Researcher: The surface in question is one face of a small helical protein, the cellobiose-specific IIA component of the PTS sugar-uptake system from Bacillota. The binder covers a greasy patch near the start of the chain, then a polar, partly acidic stretch of helix beside it. What is the starting point?

Target sequence: MEEMELICFQIISSVGEAKSCYVKAMEAARNRNFELAEKLISQGDDLCLEGHKIHGKLIQKEASGERVDMNLLLVHSEDQLVGAEIVKIMVLEILQVYQQLDDK

Starting binder, 92 residues: SELEDEIEEAADDFQSAAKGLRNALLNEDSDDTIEEAAEEVLRKAERLKEVVEEAREEGIELSLRVIAALVLMMNKSDIELLLSLIKARKNQ

Backbone model:
Amino acid sequence: MEEMELICFQIISSVGEAKSCYVKAMEAARNRNFELAEKLISQGDDLCLEGHKIHGKLIQKEASGERVDMNLLLVHSEDQLVGAEIVKIMVLEILQVYQQLDDK
Amino acid sequence: SELEDEIEEAADDFQSAAKGLRNALLNEDSDDTIEEAAEEVLRKAERLKEVVEEAREEGIELSLRVIAALVLMMNKSDIELLLSLIKARKNQ
């Protein structure tokens, strides 16, 4: 597999699992298991960090003067990085709602 | 219900397959290993799709755990592209 293809699929795979972890955190909070919910957020964060570290290989390549060609797969992988952050933001708001409902 | 259990199992199986593919990609395993892992993801995705469609027809509400797997399944077209790229290189 070519290096650019591998990097893009590594990003897509890692942040895809991050989004899934964030959604599972909502289920845990819905069931009043806030400790599990926080653990799942942390696991999603680790997967996002992994994706960002992999993406950093492309930034280092450009910073060293090597050209990184833009293609649709690369654009898609970068969309997935942003998408995981959006999912996290929404999930964190839902967790606050579940915690407030539980505190009443 | 038995269908609810099948749905949860299919969701778990799909997520396990996806984790296997992620590990193969991160470990930079051979193209053959990555191909096999991607094919397993697609097989589990098809099974999950089947049981989810049956659940919808029977009016069964999907759990957030199943929804989490469906969010991950949005990458199915990416897995299909991965397979096509590996197979194209083998046919040179």
């Amino acid at each position: 597999m070519e290096e650019m293809e591998l990097i893009c699929f590594q990003i897509i795979s890692s942040v895809g699992e991050a989004k899934s972890c964030y959604v599972k955190a909502m289920e845990a909070a819905r069931n009043r298991n806030f400790e599990l919910a926080e653990k799942l957020i942390s696991q999603g964060d680790d997967l996002c960090l992994e994706g960002h570290k992999i993406h950093g290989k492309l930034i280092q390549k450009e910073a060293s003067g090597e050209r990184v060609d833009m293609n649709l797969l690369l654009v898609h992988s970068e969309d997935q990085l942003v998408g995981a952050e959006i999912v996290k933001i929404m999930v964190l708001e839902i967790l606050q709602v579940y915690q407030q409902l539980d505190d009443k | 219900s038995e269908l609810e259990d099948e749905i949860e199992e299919a969701a778990d199986d799909f997520q396990s397959a996806a984790k296997g593919l992620r590990n193969a990609l991160l470990n930079e395993d051979s193209d053959d290993t990555i191909e096999e892992a991607a094919e397993e993801v697609l097989r589990k995705a098809e099974r999950l799709k089947e049981v989810v469609e049956e659940a919808r027809e029977e009016g069964i509400e999907l759990s957030l755990r199943v929804i989490a797997a469906l969010v991950l399944m949005m990458n199915k077209s990416d897995i299909e592209l991965l397979l096509s790229l590996i197979k194209a290189r083998k046919n040179q």

Modeller: Every structure here is computed, and each effect on binding comes from a calculated interface score, not from an experiment. In the starting model, binder helices 1 and 3 do most of the work. On helix 1, L25 rests against the target's L6 and F9, while R22 forms salt bridges with the target's E17 and E50. On helix 3, L81, L82 and L85 cover F9, and R89 pairs with E5. Helix 2 adds a smaller contact at M1.

Researcher: Take two replacements on helix 3 together: R to N at position 65 and S to P at position 77. How does that design fare?

Modeller: It is predicted to bind better than the start, so both replacements are kept. R65 made a backbone hydrogen bond to the target's E27; N65 only comes near K24 and E27. Position 77 has no steady target contact before or after, and R89 newly touches E2. These contacts don't account for the gain, and nothing separates the two replacements.

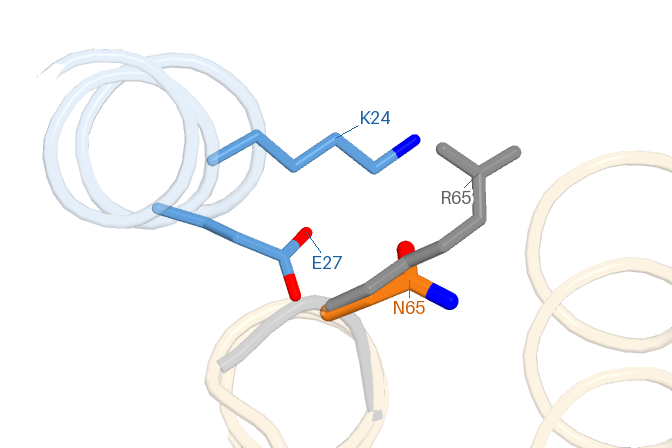
R to N at position 65, with the old side chain in gray, the new one in orange and the target's K24 and E27 in blue. Throughout, dashed lines are the polar contacts of just the one model drawn; some don't hold up in repeat predictions, and the text doesn't count them.

Researcher: Now helix 1: R to Q at position 22, with L to Q at position 25.

Modeller: The calculation disfavors this pair by a large margin, and the running best stays put. R22 had its salt bridges with E17 and E50 and lay against S13, S14 and L47; L25 sat on L6 and F9. With both changed, the binder is no longer placed reliably, so no new contacts can be read. A likely reason is that glutamine has no charge to offer the acids and is too polar for the greasy patch.

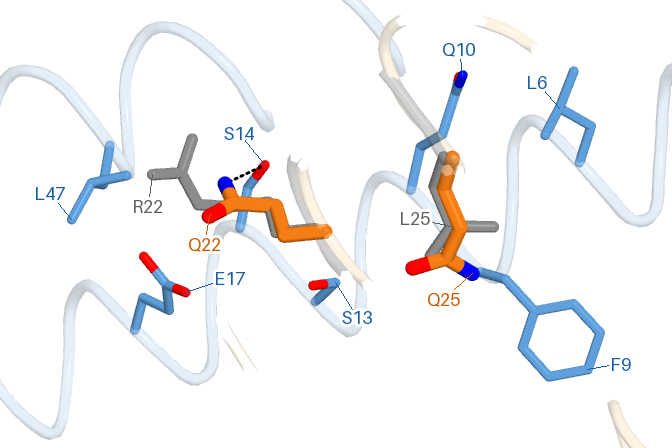
R to Q at position 22 and L to Q at position 25, beside the target's L6, F9, Q10, S13, S14, E17 and L47.

Researcher: What about an aromatic at 25? The design has L to Y at position 25 and S to R at position 63, in a loop.

Modeller: It is predicted to bind far worse than the running best, and neither replacement is kept. L25 had L6 and F9 as neighbors and a backbone hydrogen bond to Q10, whereas S63 only grazed E27. Again the model gives no dependable placement. Tyrosine's extra bulk may be hard to fit where leucine sat, but the arginine at 63 could share the blame.

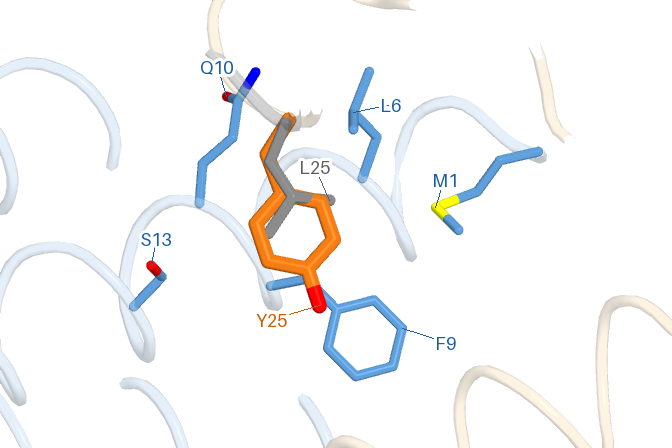
L to Y at position 25, near the target's M1, L6, F9, Q10 and S13.

Researcher: And a smaller residue there, with a different one at 22: R to H at position 22 and L to A at position 25?

Modeller: Far worse again by the calculation, so the running best is unchanged. The contacts at stake are the same: R22 with its two acids, L25 with L6 and F9. No trustworthy arrangement replaces them. Histidine is a less dependable positive charge than arginine, and alanine offers much less greasy surface than leucine; either could contribute, and the design can't say which matters more.

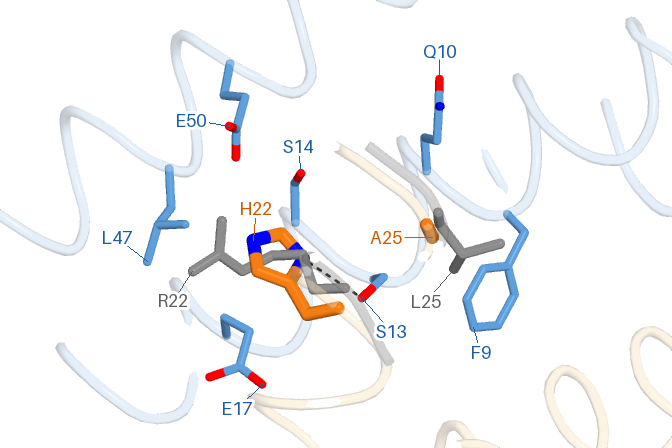
R to H at position 22 and L to A at position 25, with the target's F9, Q10, S13, S14, E17, L47 and E50.

Researcher: Next, a single replacement on helix 3: M to E at position 74.

Modeller: This one is favored by the calculation, and E74 joins the running best. Neither M74 nor E74 has a steady contact with the target, so the interface doesn't explain the improvement. Because the replacement stands alone, though, the predicted gain does belong to it. Perhaps a charged residue simply suits a position off the interface better than a greasy one.

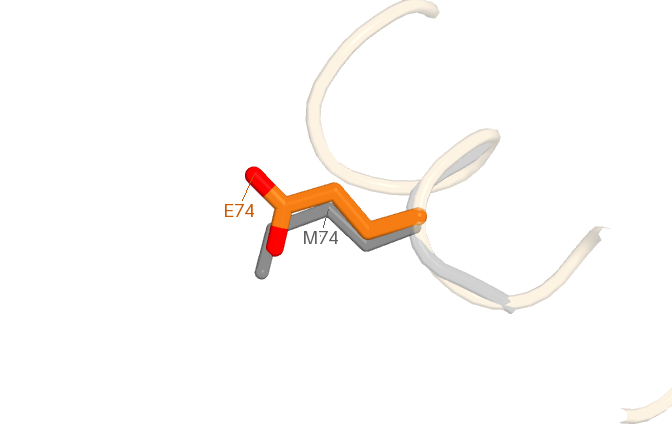
M to E at position 74, where no target residue is close enough to be drawn.

Researcher: Back to helix 1, with K to S at position 19 and R to L at position 22. Does the design hold up?

Modeller: It is predicted to bind about as well as the running best, which therefore stays as it is. L22 still lies against S13, S14 and E17 but gives up L47 and both salt bridges. S19 gains a backbone hydrogen bond to E17, where K19 had only a passing contact. That new bond may offset part of the lost charge pairing, so the result doesn't show that leucine alone would do at 22.

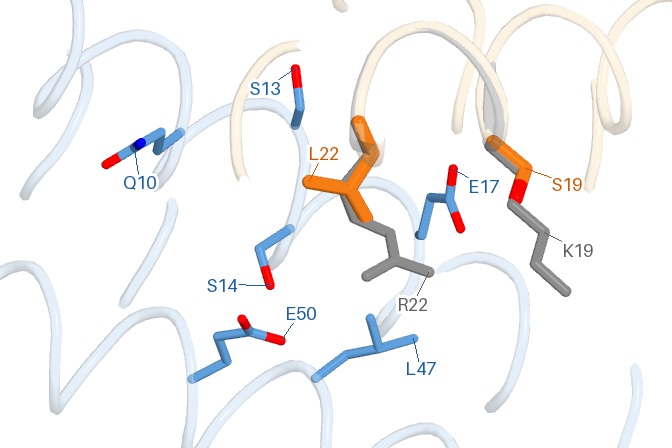
K to S at position 19 and R to L at position 22, facing the target's Q10, S13, S14, E17, L47 and E50.

Researcher: Consider Q to D at position 15 on helix 1 together with A to G at position 68 on helix 3.

Modeller: The pair is predicted to bind better, and both replacements carry forward. Q15 made hydrogen bonds to S20 and K24; D15 has a salt bridge with K24 instead. G68 keeps the backbone hydrogen bond to S20 but loses the alanine's contacts with S20, V23 and K24. I86 also lets go of M1. Opposite charges at D15 and K24 offer a plausible reason, though the glycine's share is unknown.

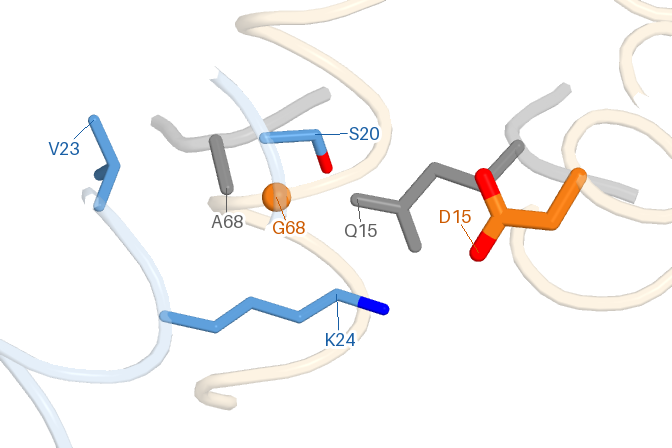
Q to D at position 15 and A to G at position 68, around the target's S20, V23 and K24.

Researcher: Now two conservative swaps: L to M at position 26 and L to I at position 85.

Modeller: No real change is predicted, so neither is adopted. M26 keeps L26's neighbors, Q10 and E50, and reaches I54 as well. I85 stays on F9 but loses E5. All the side chains involved are greasy and similar in size, which may be why the score hardly moves.

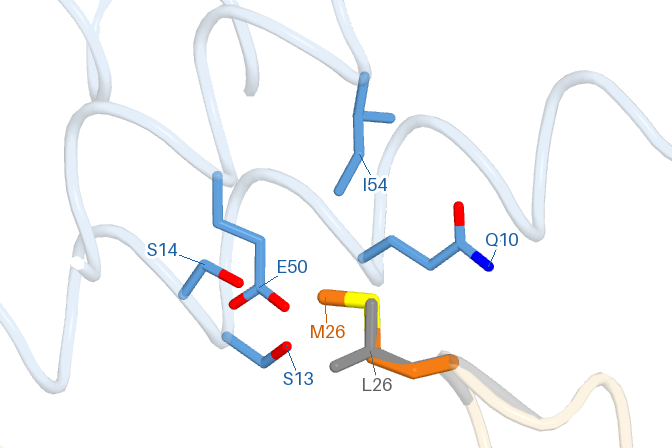
L to M at position 26, with the target's Q10, S13, S14, E50 and I54.

Researcher: Suppose L becomes V at position 81, also on helix 3, and nothing else changes.

Modeller: The design comes out level with the running best, and L81 remains. Both leucine and valine rest against F9. The smaller side chain still gives that aromatic ring a greasy partner, which probably explains the tie.

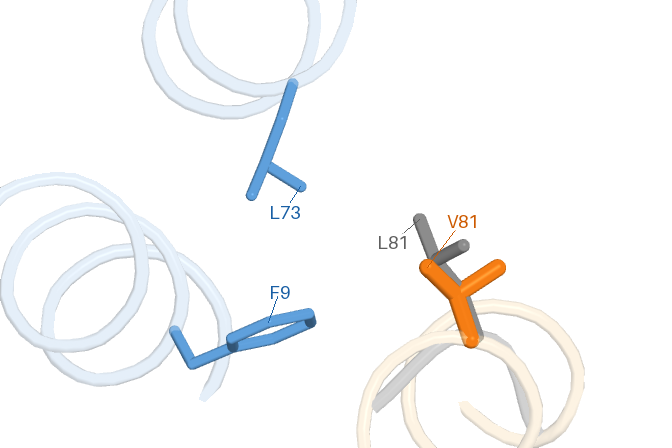
L to V at position 81, next to the target's F9 and L73.

Researcher: Try L to M at position 26 again, this time with L to G at position 64, near the start of helix 3.

Modeller: This version is predicted to bind better than the running best, and both replacements are kept. M26 again touches Q10, E50 and I54. L64 had rested against K24 and E27, while G64 merely skims them; I86 regains M1. The added I54 contact may help, but methionine at 26 made no clear difference when paired with isoleucine at 85, so the credit can't be assigned.

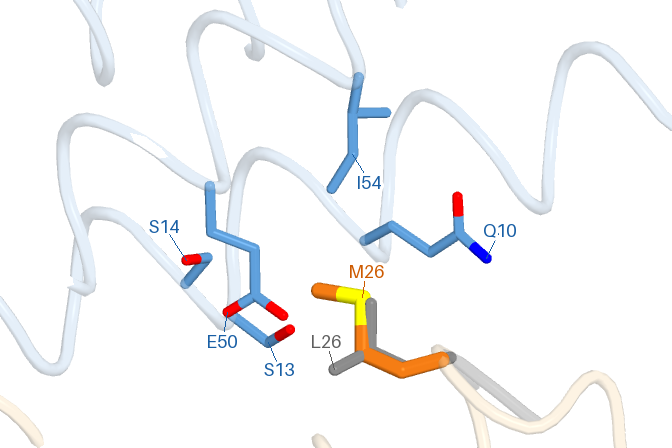
L to M at position 26, shown with the target's Q10, S13, S14, E50 and I54.

Researcher: With those in place, what does L to I at position 85 do by itself?

Modeller: Its predicted binding is about equal, so L85 stays. I85 keeps both of leucine's neighbors, E5 and F9. Elsewhere, I34 and I86 lose their contacts with M1, yet the score barely responds. Isoleucine is as greasy as leucine and much the same size, which fits the result.

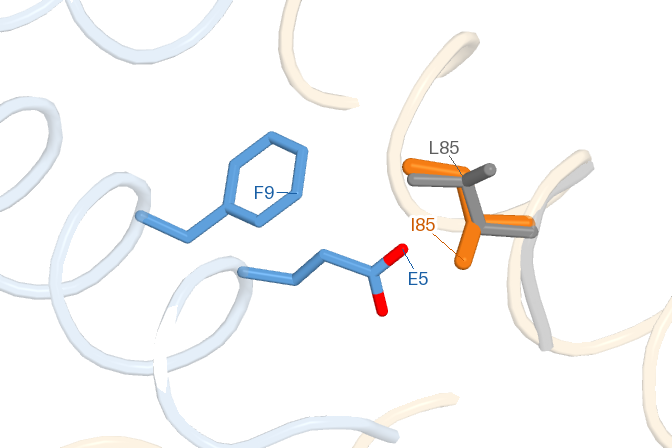
L to I at position 85, beside the target's E5 and F9.

Researcher: And E to A at position 28, in the loop after helix 1, along with L to I at position 81?

Modeller: Neither favored nor disfavored to any clear degree, and the running best is retained. E28 lies against L6, and A28 has only a faint contact there. I81 holds on to F9 just as L81 does. The loop contact looks like a minor one, as far as a paired test can show.

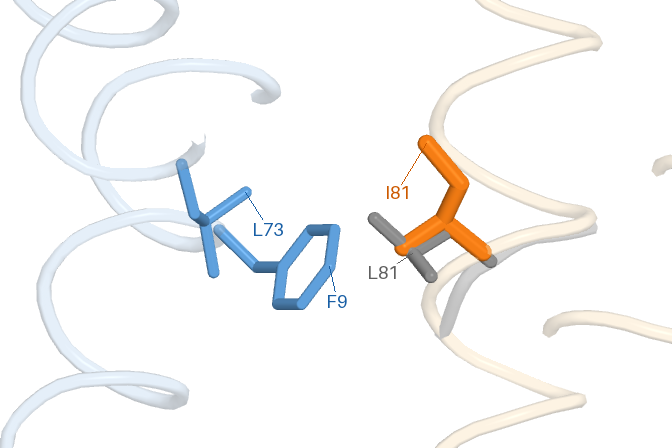
L to I at position 81, near the target's F9 and L73.

Researcher: Two more on helix 3: I to V at position 67 and R to Y at position 89.

Modeller: The prediction is again a tie, so both original residues stay. R89 has salt bridges with E2 and E5. Y89 gives those up, but makes a hydrogen bond to E5 and rests against M1 and E5. V67 grazes V23, much as I67 grazes V23 and E27. Tyrosine can be both polar and greasy, which may let it stand in for the charge here.

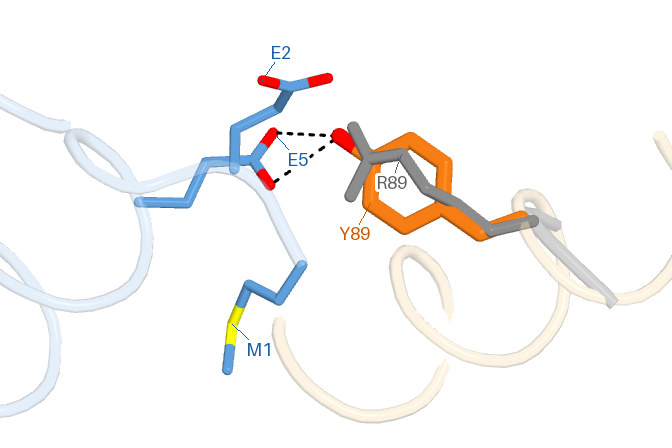
R to Y at position 89, with the target's M1, E2 and E5.

Researcher: What if the charge at 22 is kept while 25 turns aromatic: R to K at position 22, L to Y at position 25?

Modeller: That design is predicted to bind worse, though not by the large margin of the earlier paired changes at 22 and 25, and it is not carried forward. The binder is placed reliably this time. K22 pairs with E17 and E50 but loses L47. Y25 keeps L6, F9 and the backbone bond to Q10, and adds S13. K19 gains a salt bridge with E17, while N65 loses its hydrogen bond to K24 and L72 its contact with E17. On paper the contacts look rich, so they don't explain the drop.

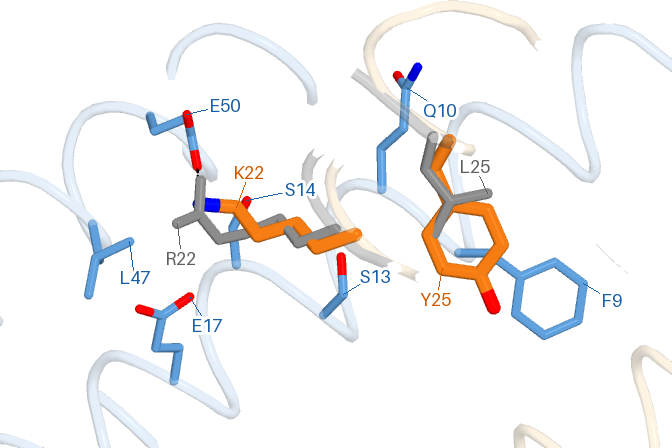
R to K at position 22 and L to Y at position 25, against the target's F9, Q10, S13, S14, E17, L47 and E50.

Researcher: Lysine for arginine elsewhere, then: R to K at position 89, with the reverse, K to R, at position 44 on helix 2.

Modeller: The two are about even with the running best by the calculation, and neither is taken up. K89 keeps a salt bridge with E2 but loses the one with E5, and I86 comes away from M1. Position 44 has no steady target contact either way. Keeping a positive charge near these acids may be enough to hold the score.

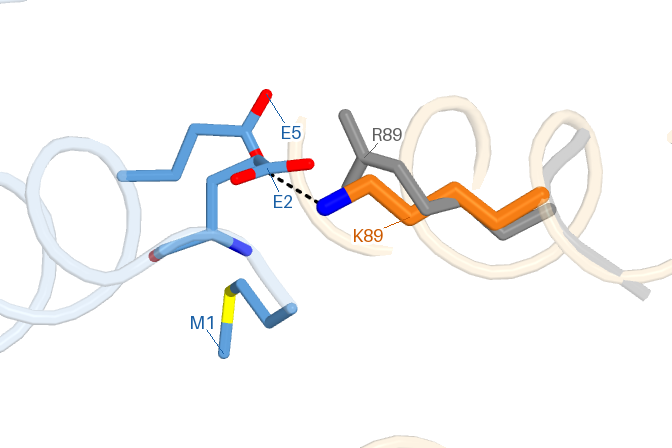
R to K at position 89, close to the target's M1, E2 and E5.

Researcher: Does V in place of L at position 81 behave differently now that the rest of the binder has changed?

Modeller: No, it is still predicted to match the running best, and L81 stays. Valine rests on F9 as leucine does. The likely reason is unchanged: either residue gives the ring a greasy surface to meet.

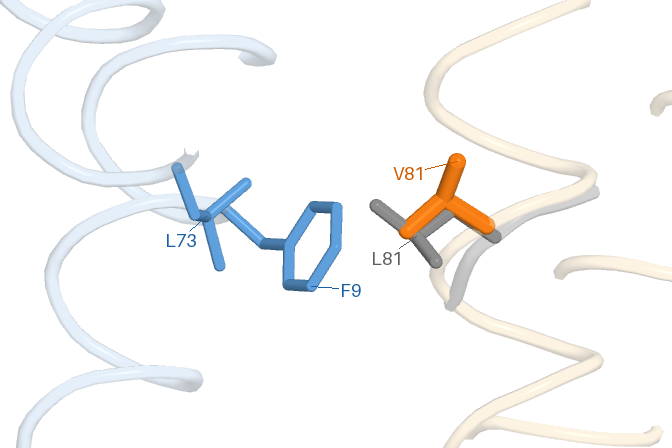
L to V at position 81 in the later binder, with the target's F9 and L73.

Researcher: And a large aromatic at 67, I to Y?

Modeller: The predicted binding is essentially unchanged, so I67 remains. Y67 has only a light contact with V23, whereas I67 lightly touched V23 and E27. G64 gains a backbone hydrogen bond to E27. The side chain seems to sit at the margin of the interface, where its size counts for little.

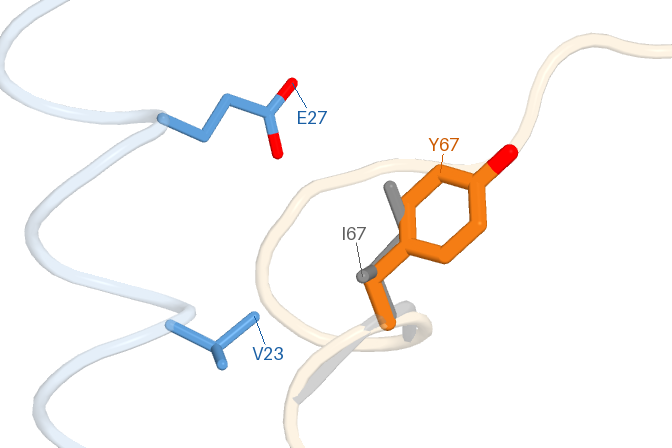
I to Y at position 67, by the target's V23 and E27.

Researcher: Which design stands at the end, and what does it carry?

Modeller: The overall best is the one formed when M26 and G64 came in. It differs from the start by D15, M26, G64, N65, G68, E74 and P77, and is predicted to bind far better than the start.

Final binder: SELEDEIEEAADDFDSAAKGLRNALMNEDSDDTIEEAAEEVLRKAERLKEVVEEAREEGIELSGNVIGALVLMENKPDIELLLSLIKARKNQ

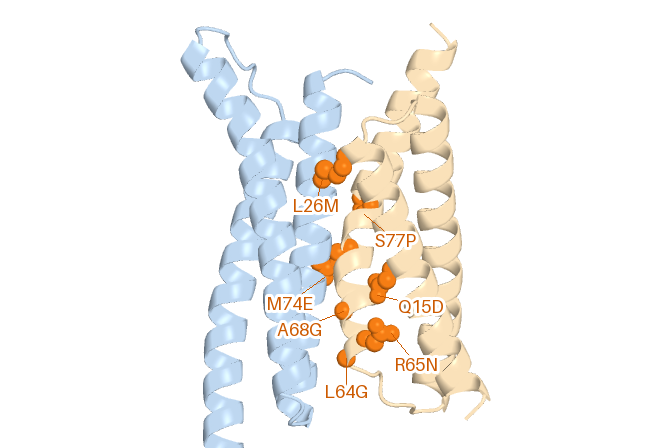
The whole final complex, with the target in pale blue, the binder in pale orange and the side chains that differ from the start as orange spheres.

Researcher: So what does this target want from a binder?

Modeller: First, the predictions favor a greasy side chain at 25, against L6 and F9. Leucine is the safest choice: glutamine, alanine and tyrosine all appeared in designs that scored worse, though always alongside another change.

At 22, arginine is the best-supported residue, facing E17 beside S13, S14 and L47. Charge there isn't proven essential, since leucine held level when S19 came with it. Glutamine and histidine appeared only in designs that fell far behind, each with L25 also replaced.

Around F9, the need is for greasy contact rather than one exact shape. Leucine, isoleucine and valine score alike at 81, as do leucine and isoleucine at 85. Methionine suits 26, near I54, but its own benefit is unproven.

Near K24, an acid at 15 is a sensible choice, and small residues at 64 and 68 are tolerated, but all three arrived in pairs. At 89, by E2 and E5, arginine, lysine and tyrosine come out about equal.

The main things to avoid are polar or undersized residues at 25, and disturbing 22 and 25 together. It is also unwise to judge a design by its contacts alone: E74 helped in the calculation without touching the target, and Y25 with K22 lost ground despite plenty of contacts. Whether any of these designs really binds remains unknown.